Student: The target here is a PaREP1 family protein from Sulfolobaceae, and I want to learn what makes a binder better against it. Target sequence: MPIRDEQTYAKMSYNDFKVAFERLKRGELKLSAWRAYKSLRRMLQSLAMKYDLHRKDTPCAVPKNCMIRVAEELEKYYNGITEMTREALRLFDEWKENYARREDIIKLLKELRFEWISSHLTKEEMNEIEEIKKELENL
The starting binder is a nanobody. Starting sequence: EVQLVESGGGLVQTGGSLRLSCTASGSISGFGFMGWYRQVPGTQYELVAGIVIKEGPDYEDSVKGRFTISRDNAKNTLYLQMNSLKPEDTGMYYCAGESDFWPRESWGQGTQVTVSS

This is the structural model for those sequences.
Amino acid sequence: MPIRDEQTYAKMSYNDFKVAFERLKRGELKLSAWRAYKSLRRMLQSLAMKYDLHRKDTPCAVPKNCMIRVAEELEKYYNGITEMTREALRLFDEWKENYARREDIIKLLKELRFEWISSHLTKEEMNEIEEIKKELENL
Amino acid sequence: EVQLVESGGGLVQTGGSLRLSCTASGSISGFGFMGWYRQVPGTQYELVAGIVIKEGPDYEDSVKGRFTISRDNAKNTLYLQMNSLKPEDTGMYYCAGESDFWPRESWGQGTQVTVSS
């Protein structure tokens, strides 16, 4: 069944965030970069549905080539989302070029604002995100 | 636009095996990512296994060592070999692909896997 709801995308964003951190700790930087990029993209998909900015004629809510345009529309609600999106696309480009910079992964993971989609997450999930963010500060 | 169709699901006993296939209506060589997601009704979609171009496969921890993902670009098909199946593996399995020259992510309609005790 096609994914077309805000909560599903929000949960996928949270799962991708966790996996990105686990891969980072294992030194699997390219896999970590990919999941960090997906975490941002899934967050955009969730937020795009909230403001009717998603594609309605396909199962995919926010195509990669629309991410900046969607982020720009969302900026008035979520300050900093456009620059965060550029950072995620930088990770995608690094990954596509067969590398990943640890510093770029950490930056994006620290900057992801799960408060923006917290209505779709449990208290326990939000607490886990905060714990991961504290660990990221020590890196 | 490439359409994806899953097949190979079914009913199997604990410890059994299934091989899922995801056949594309066109070339899959342009997908930078292809993967299998699963969903138990009323729960979240979980990425079970994925192939990211220029990387090895990535597996969800609970399936490592039991599932193997592979792509056959000549047949435009993605496979998931599922061995040592457990009741916890029961769910609807979806194939998905993401192309470098997008406009969009491709998803199939799903194939049911049911693992009985």

Student: Where on the target does the binder sit?

Tutor: In the models, on a helical surface rich in Lys and Arg, with aromatic residues Trp34, Phe92 and Trp95 among them and a loop around Cys60 and Pro63 at one side. Both chains are numbered sequentially, so the nanobody's numbers follow no antibody scheme. Every structure and binding effect discussed here comes from computation; none was measured.

Student: The first mutation is G32N, in the binder's CDR1. Gly32 has no side chain to offer, and the starting design has no pose we can trust. Say whether G32N raises binding.

Tutor: It does, by a large margin in the predictions, and it joins the running best. Asn32 now rests against target Trp95. Probably a polar side chain that can also lie against an aromatic ring gives CDR1 a foothold that glycine can't.

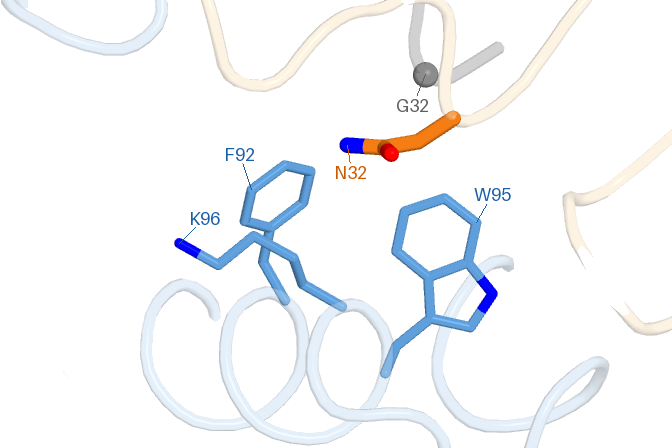
G32N in close-up, with the old side chain gray, the new one orange, and target residues Phe92, Trp95 and Lys96 blue. Here and below, any dashes link polar atoms that lie close in one sampled model; the discussion ignores those that don't recur across predictions.

Student: Next is Y59Q, in CDR2. Binder Tyr59 only grazes target Arg23. How does the mutation change affinity for the target?

Tutor: It probably lowers it a lot, so Tyr59 stays. The predicted pose shifts: Gln59 lies against target Leu31, but binder Asp58 loses its salt bridge with Arg23. Binder Asp61 picks up one with Arg23 instead, which evidently doesn't compensate. Losing the aromatic ring may unsettle this part of CDR2.

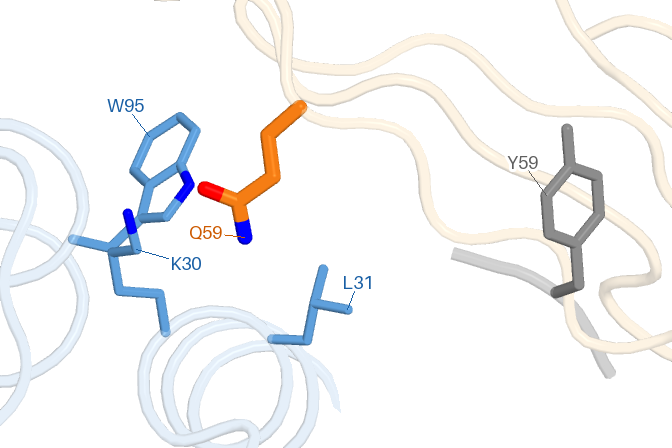
Y59Q, with the old binder laid onto the new pose and target residues Lys30, Leu31 and Trp95 shown.

Student: Then K54G, also in CDR2, where binder Lys54 lies against target Asn98. Explain how it changes binding.

Tutor: It's predicted to erode binding badly, and it is dropped. No reliable pose remains, so there are no new contacts to read. Glycine removes the whole side chain and adds flexibility, which may be the trouble, but one contact with Asn98 hardly explains so large a loss.

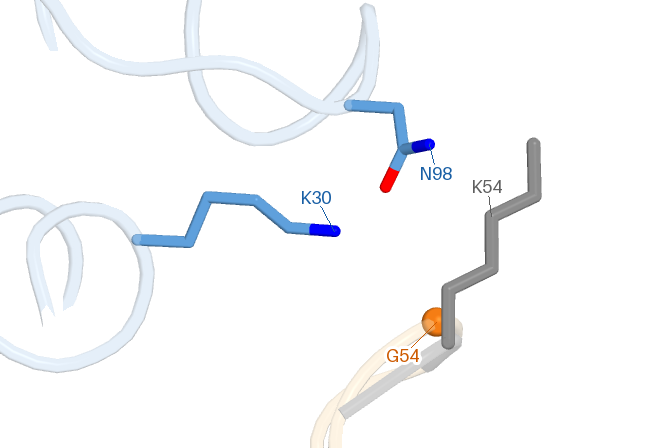
K54G in close-up, with target residues Lys30 and Asn98.

Student: What about E55G? Binder Glu55, in CDR2, has a salt bridge with target Lys30 and also touches Leu31. Tighter or looser binding?

Tutor: Neither, really, by the prediction; the running best keeps Glu55. Gly55 just grazes Lys30. The salt bridge seems to add little here, perhaps because charge pairs exposed to water often gain little.

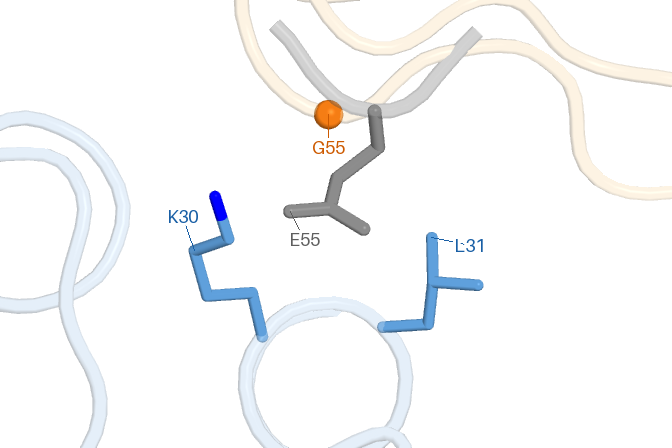
E55G in close-up, with target residues Lys30 and Leu31.

Student: This round joins three: N32D + P103L + R104K. Asn32 touches target Trp95. In CDR3, Pro103 lies against Asn65 and makes backbone hydrogen bonds with Arg41 and Lys64, while Arg104 touches Thr58, Cys60 and Pro63 with the like charge of target Arg55 nearby. Say whether the set raises binding.

Tutor: It doesn't; predicted binding is flat, and none is carried forward. Asp32 gains a salt bridge with target Lys96, but Leu103 loses the bond to Arg41 and Lys104 keeps only Cys60. Gains and losses may cancel, though the set can't show what each mutation does.

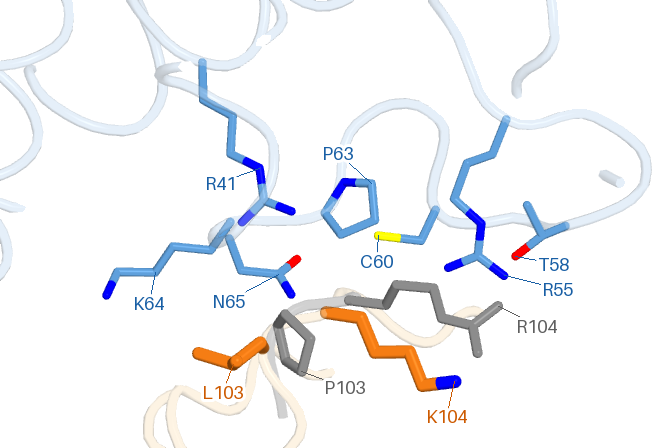
P103L and R104K in close-up, with target residues Arg41, Arg55, Thr58, Cys60, Pro63, Lys64 and Asn65.

Student: Now N32D + F33V + E98D. Phe33, in CDR1, lies against target Trp34 and Trp95. Glu98, in CDR3, has salt bridges with Lys38 and Arg41 and a hydrogen bond to Tyr37, and Asn32 still touches Trp95. How does this change affinity?

Tutor: It probably lowers it greatly, and all three are dropped. The pose is no longer reliable. Valine lacks Phe33's ring, and aspartate is shorter than Glu98, so either could weaken the fit. N32D did no visible harm in the previous set, but nothing here separates the three.

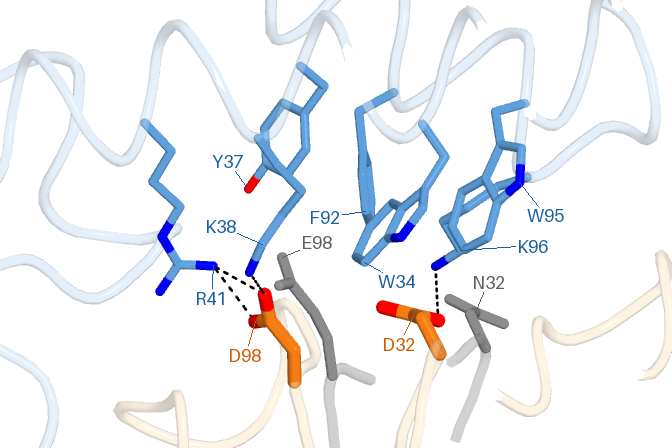
N32D and E98D in close-up, with target residues Trp34, Tyr37, Lys38, Arg41, Phe92, Trp95 and Lys96.

Student: Another trio: E55Y + Y59K + R104F. Glu55 pairs with target Lys30, Tyr59 grazes Arg23, and Arg104 touches the Cys60 loop near Arg55. Explain how they change binding.

Tutor: Together they're predicted to erode it severely, and the running best stands. No dependable pose survives. Y59K puts a positive charge near target Arg23, a plausible source of repulsion, but the blame can't be divided.

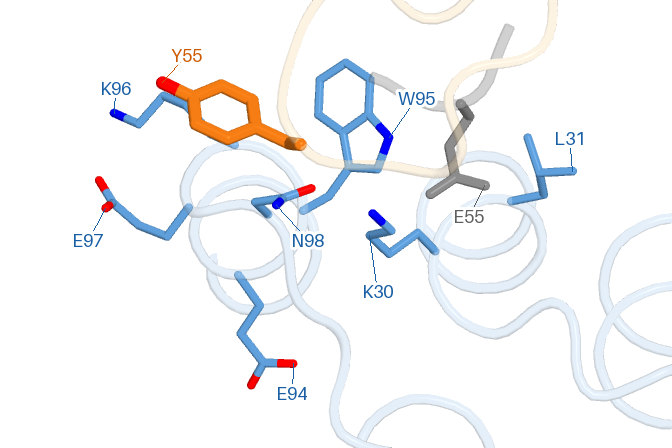
E55Y, with the variant laid onto the earlier pose and target residues Lys30, Leu31, Glu94, Trp95, Lys96, Glu97 and Asn98 shown.

Student: Next, I53G + G56S + R104N. In CDR2, Ile53 only brushes target Trp95 and Gly56 has no lasting contact. Arg104 is still beside Arg55. Tighter or looser?

Tutor: Tighter, according to the prediction, and all three join the running best. Gly53 still brushes Trp95, Ser56 touches nothing steadily, and Asn104 keeps Cys60 alone. Removing a positive charge near Arg55 may help, but no single mutation can take the credit. Lys54 also loses Asn98 here, so that contact isn't essential.

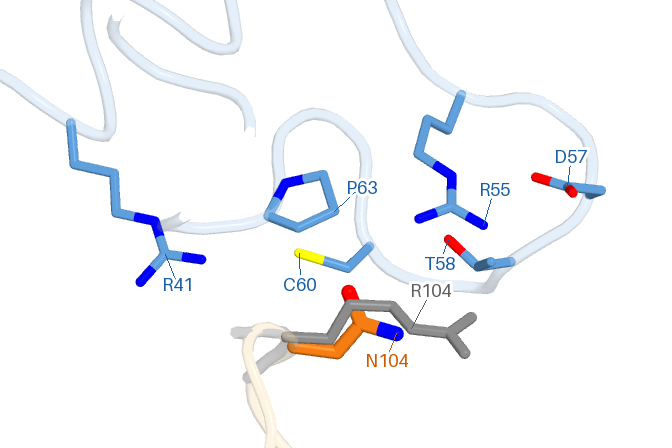
R104N in close-up, with target residues Arg41, Arg55, Asp57, Thr58, Cys60 and Pro63.

Student: V52P comes next. Binder Val52, in CDR2, lies against target Leu31, Trp34 and Trp95. Say whether the mutation raises binding.

Tutor: It doesn't; it's predicted to lower it, and Val52 stays. Pro52 holds on to Trp95 but loses Leu31 and Trp34. Proline's rigid ring probably fits this greasy patch less well.

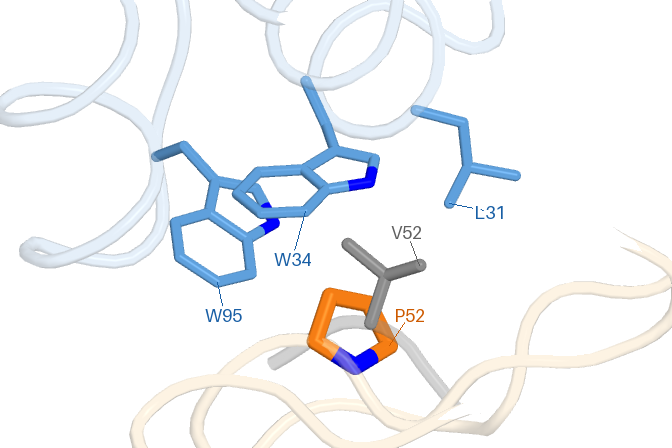
V52P in close-up, with target residues Leu31, Trp34 and Trp95.

Student: Back to position 55 with E55D. Glu55 still has its salt bridge with target Lys30. How does the shorter acid change affinity?

Tutor: It probably raises it, and E55D joins the running best. Oddly, Asp55 has no steady contact. Elsewhere, Asn32 reaches target Trp34, Gln44 hydrogen-bonds to Asn15, and Tyr45 hydrogen-bonds to the backbone of Ile3, while a few CDR3 contacts fade. A slight resettling may explain the gain; the contacts at position 55 don't.

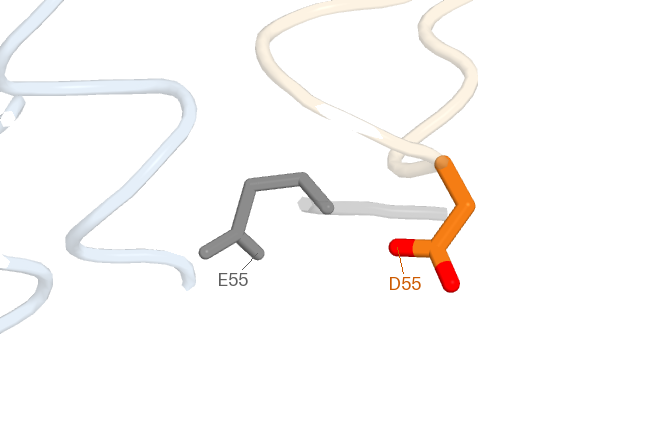
E55D, with the old binder laid onto the new pose; no target residue is close enough to be drawn.

Student: Now F33M. Binder Phe33 lies against target Trp34. Explain how it changes binding.

Tutor: It's predicted to erode binding heavily, so Phe33 remains. Met33 still touches Trp34, but Asn32 no longer does, and the hydrogen bonds from Gln44 and Tyr45 vanish. A flat aromatic ring probably suits tryptophan better than a flexible chain.

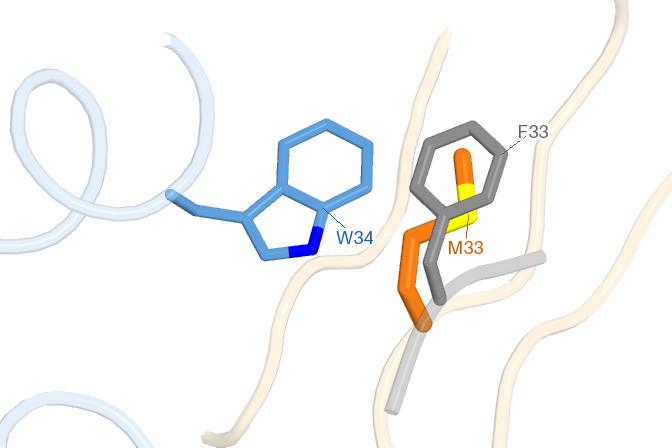
F33M in close-up, with target residue Trp34.

Student: And N32H? Asn32 now lies against target Trp34, Phe92 and Trp95 and hydrogen-bonds to Lys96. Tighter or looser?

Tutor: Looser, in the prediction, so asparagine stays. His32 keeps Phe92 and Trp95 but gives up Trp34 and the bond to Lys96. Adding a ring doesn't seem to repay that lost polar contact.

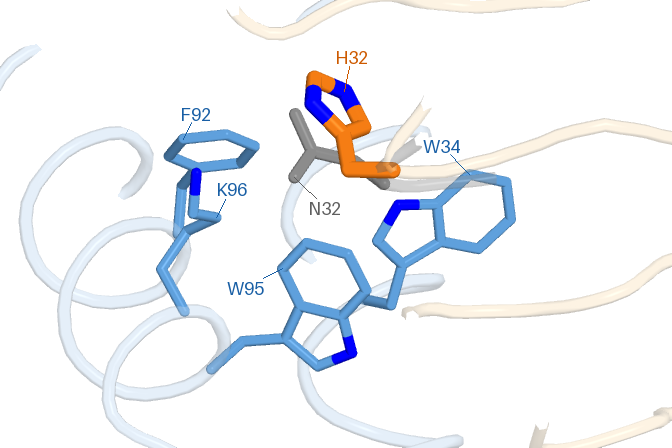
N32H in close-up, with target residues Trp34, Phe92, Trp95 and Lys96.

Student: Then N104S, in CDR3, where Asn104 touches target Cys60 and Pro63. Say whether it raises binding.

Tutor: It doesn't; predicted binding is flat, and Asn104 is kept. Ser104 still meets Cys60 but not Pro63. Both side chains are small, polar and uncharged, which may be why the swap matters so little.

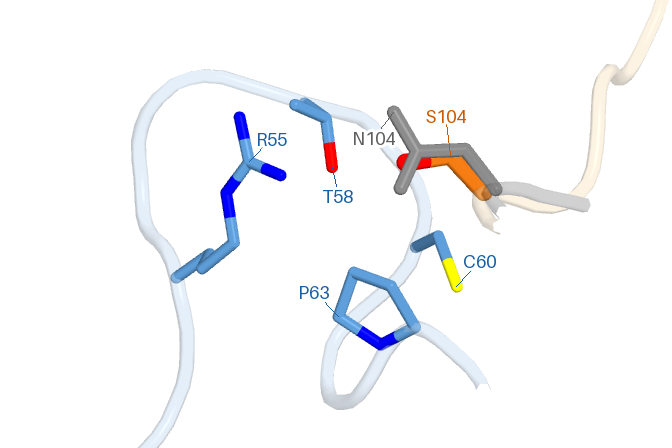
N104S in close-up, with target residues Arg55, Thr58, Cys60 and Pro63.

Student: E105K reverses a charge in CDR3. Glu105 has salt bridges with target Lys38 and Arg42 and touches Cys60. How does that change affinity?

Tutor: It probably lowers it drastically, and Glu105 stays. Lys105 has no steady contact, and hydrogen bonds from Asn32, Gln44 and Tyr45 go too. A positive charge facing Lys38 and Arg42 would be expected to repel.

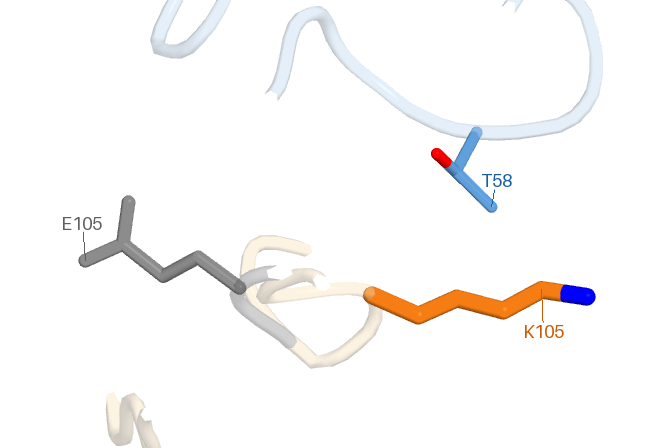
E105K, with the old binder laid onto the new pose and target residue Thr58 shown.

Student: Next, G53S + D58L + P103G. Gly53 brushes target Lys30 and Trp95. Asp58 has salt bridges with Arg23 and Arg35 and touches Leu31. Pro103 lies against Pro63 and Asn65, with backbone bonds to Arg41 and Lys64. Explain how the set changes binding.

Tutor: It's predicted to erode binding severely, and none is kept. The pose can't be trusted. Leucine can't pair with two arginines, which makes D58L a suspect, but this set alone doesn't isolate it.

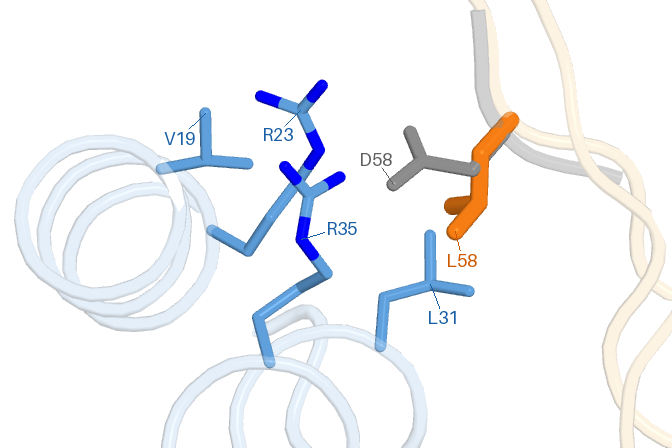
D58L, with the variant laid onto the earlier pose and target residues Val19, Arg23, Leu31 and Arg35 shown.

Student: So D58I tests that position by itself, with the same salt bridges to target Arg23 and Arg35 at stake. Tighter or looser?

Tutor: Much looser, by the prediction, and Asp58 stays. The binder settles in a different pose, with Ile58 against target Thr8 and Lys11. An uncharged side chain can't replace the acid's pairing with the arginines. That strengthens the suspicion about D58L without proving it.

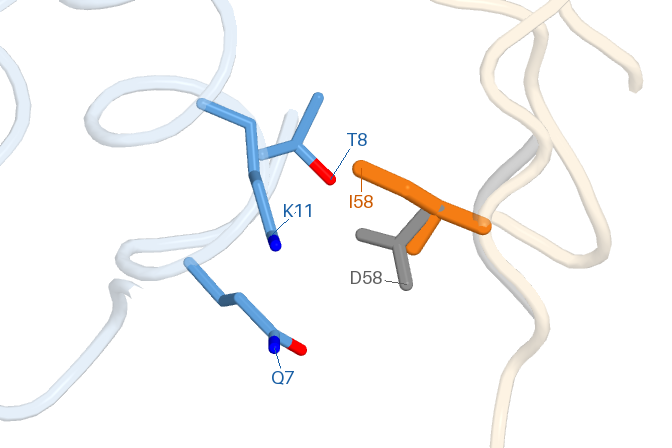
D58I, with the old binder laid onto the new pose and target residues Gln7, Thr8 and Lys11 shown.

Student: Now S56E, in CDR2. Ser56 only brushes target Lys30 and Leu31. Say whether a negative charge there raises binding.

Tutor: It doesn't; predicted binding is flat, and Ser56 is kept. Glu56 lies against Leu31 but forms no salt bridge with Lys30, while Asp58 loses some of its contact with Arg23. An acid near a lysine isn't automatically a gain.

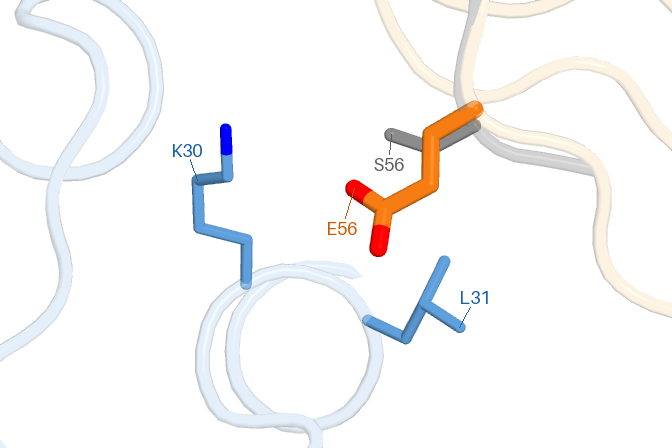
S56E in close-up, with target residues Lys30 and Leu31.

Student: Which design is the overall best, then?

Tutor: The one carrying G32N + I53G + E55D + G56S + R104N. It's predicted to bind far better than the start, with a confident modelled interface, though whether it really binds is unknown. Final sequence: EVQLVESGGGLVQTGGSLRLSCTASGSISGFNFMGWYRQVPGTQYELVAGIVGKDSPDYEDSVKGRFTISRDNAKNTLYLQMNSLKPEDTGMYYCAGESDFWPNESWGQGTQVTVSS

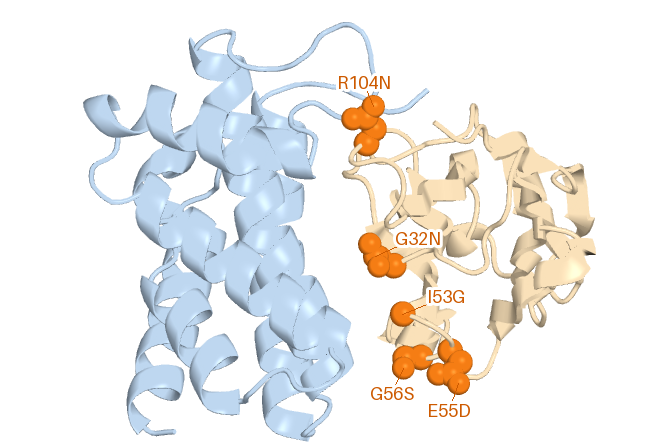
The whole final complex, target pale blue and binder pale orange, with the side chains that differ from the start as orange spheres.

Student: What does this target want from a binder?

Tutor: Above all, the predictions favor acids facing its basic helices. Asp58 pairs with target Arg23 and Arg35, and Glu105 with Lys38 and Arg42; losing either acid is costly. Glu98 pairs with Lys38 and Arg41 and looks worth keeping, though it was only changed alongside others. Against the tryptophans, the predictions favor aromatic Phe33 and compact, greasy Val52, with Asn32 adding a polar contact to Lys96.

Student: And the quieter positions?

Tutor: Keep Tyr59 and Lys54, even though their contacts don't fully explain why they matter. Position 104 seems content with a small, neutral, polar residue near Arg55. Position 55 tolerates glycine and favors aspartate over glutamate, while position 56 accepts serine or glutamate. Pro103 contributes backbone hydrogen bonds, but its own importance was never isolated.

Student: What should I avoid?

Tutor: Positive charge at position 105, greasy replacements for Asp58, proline at 52, and non-aromatic replacements for Phe33. Don't judge a mutation by its own contacts alone, either: E55D loses its contact and is still predicted to help, while Y59Q gains one and is predicted to hurt.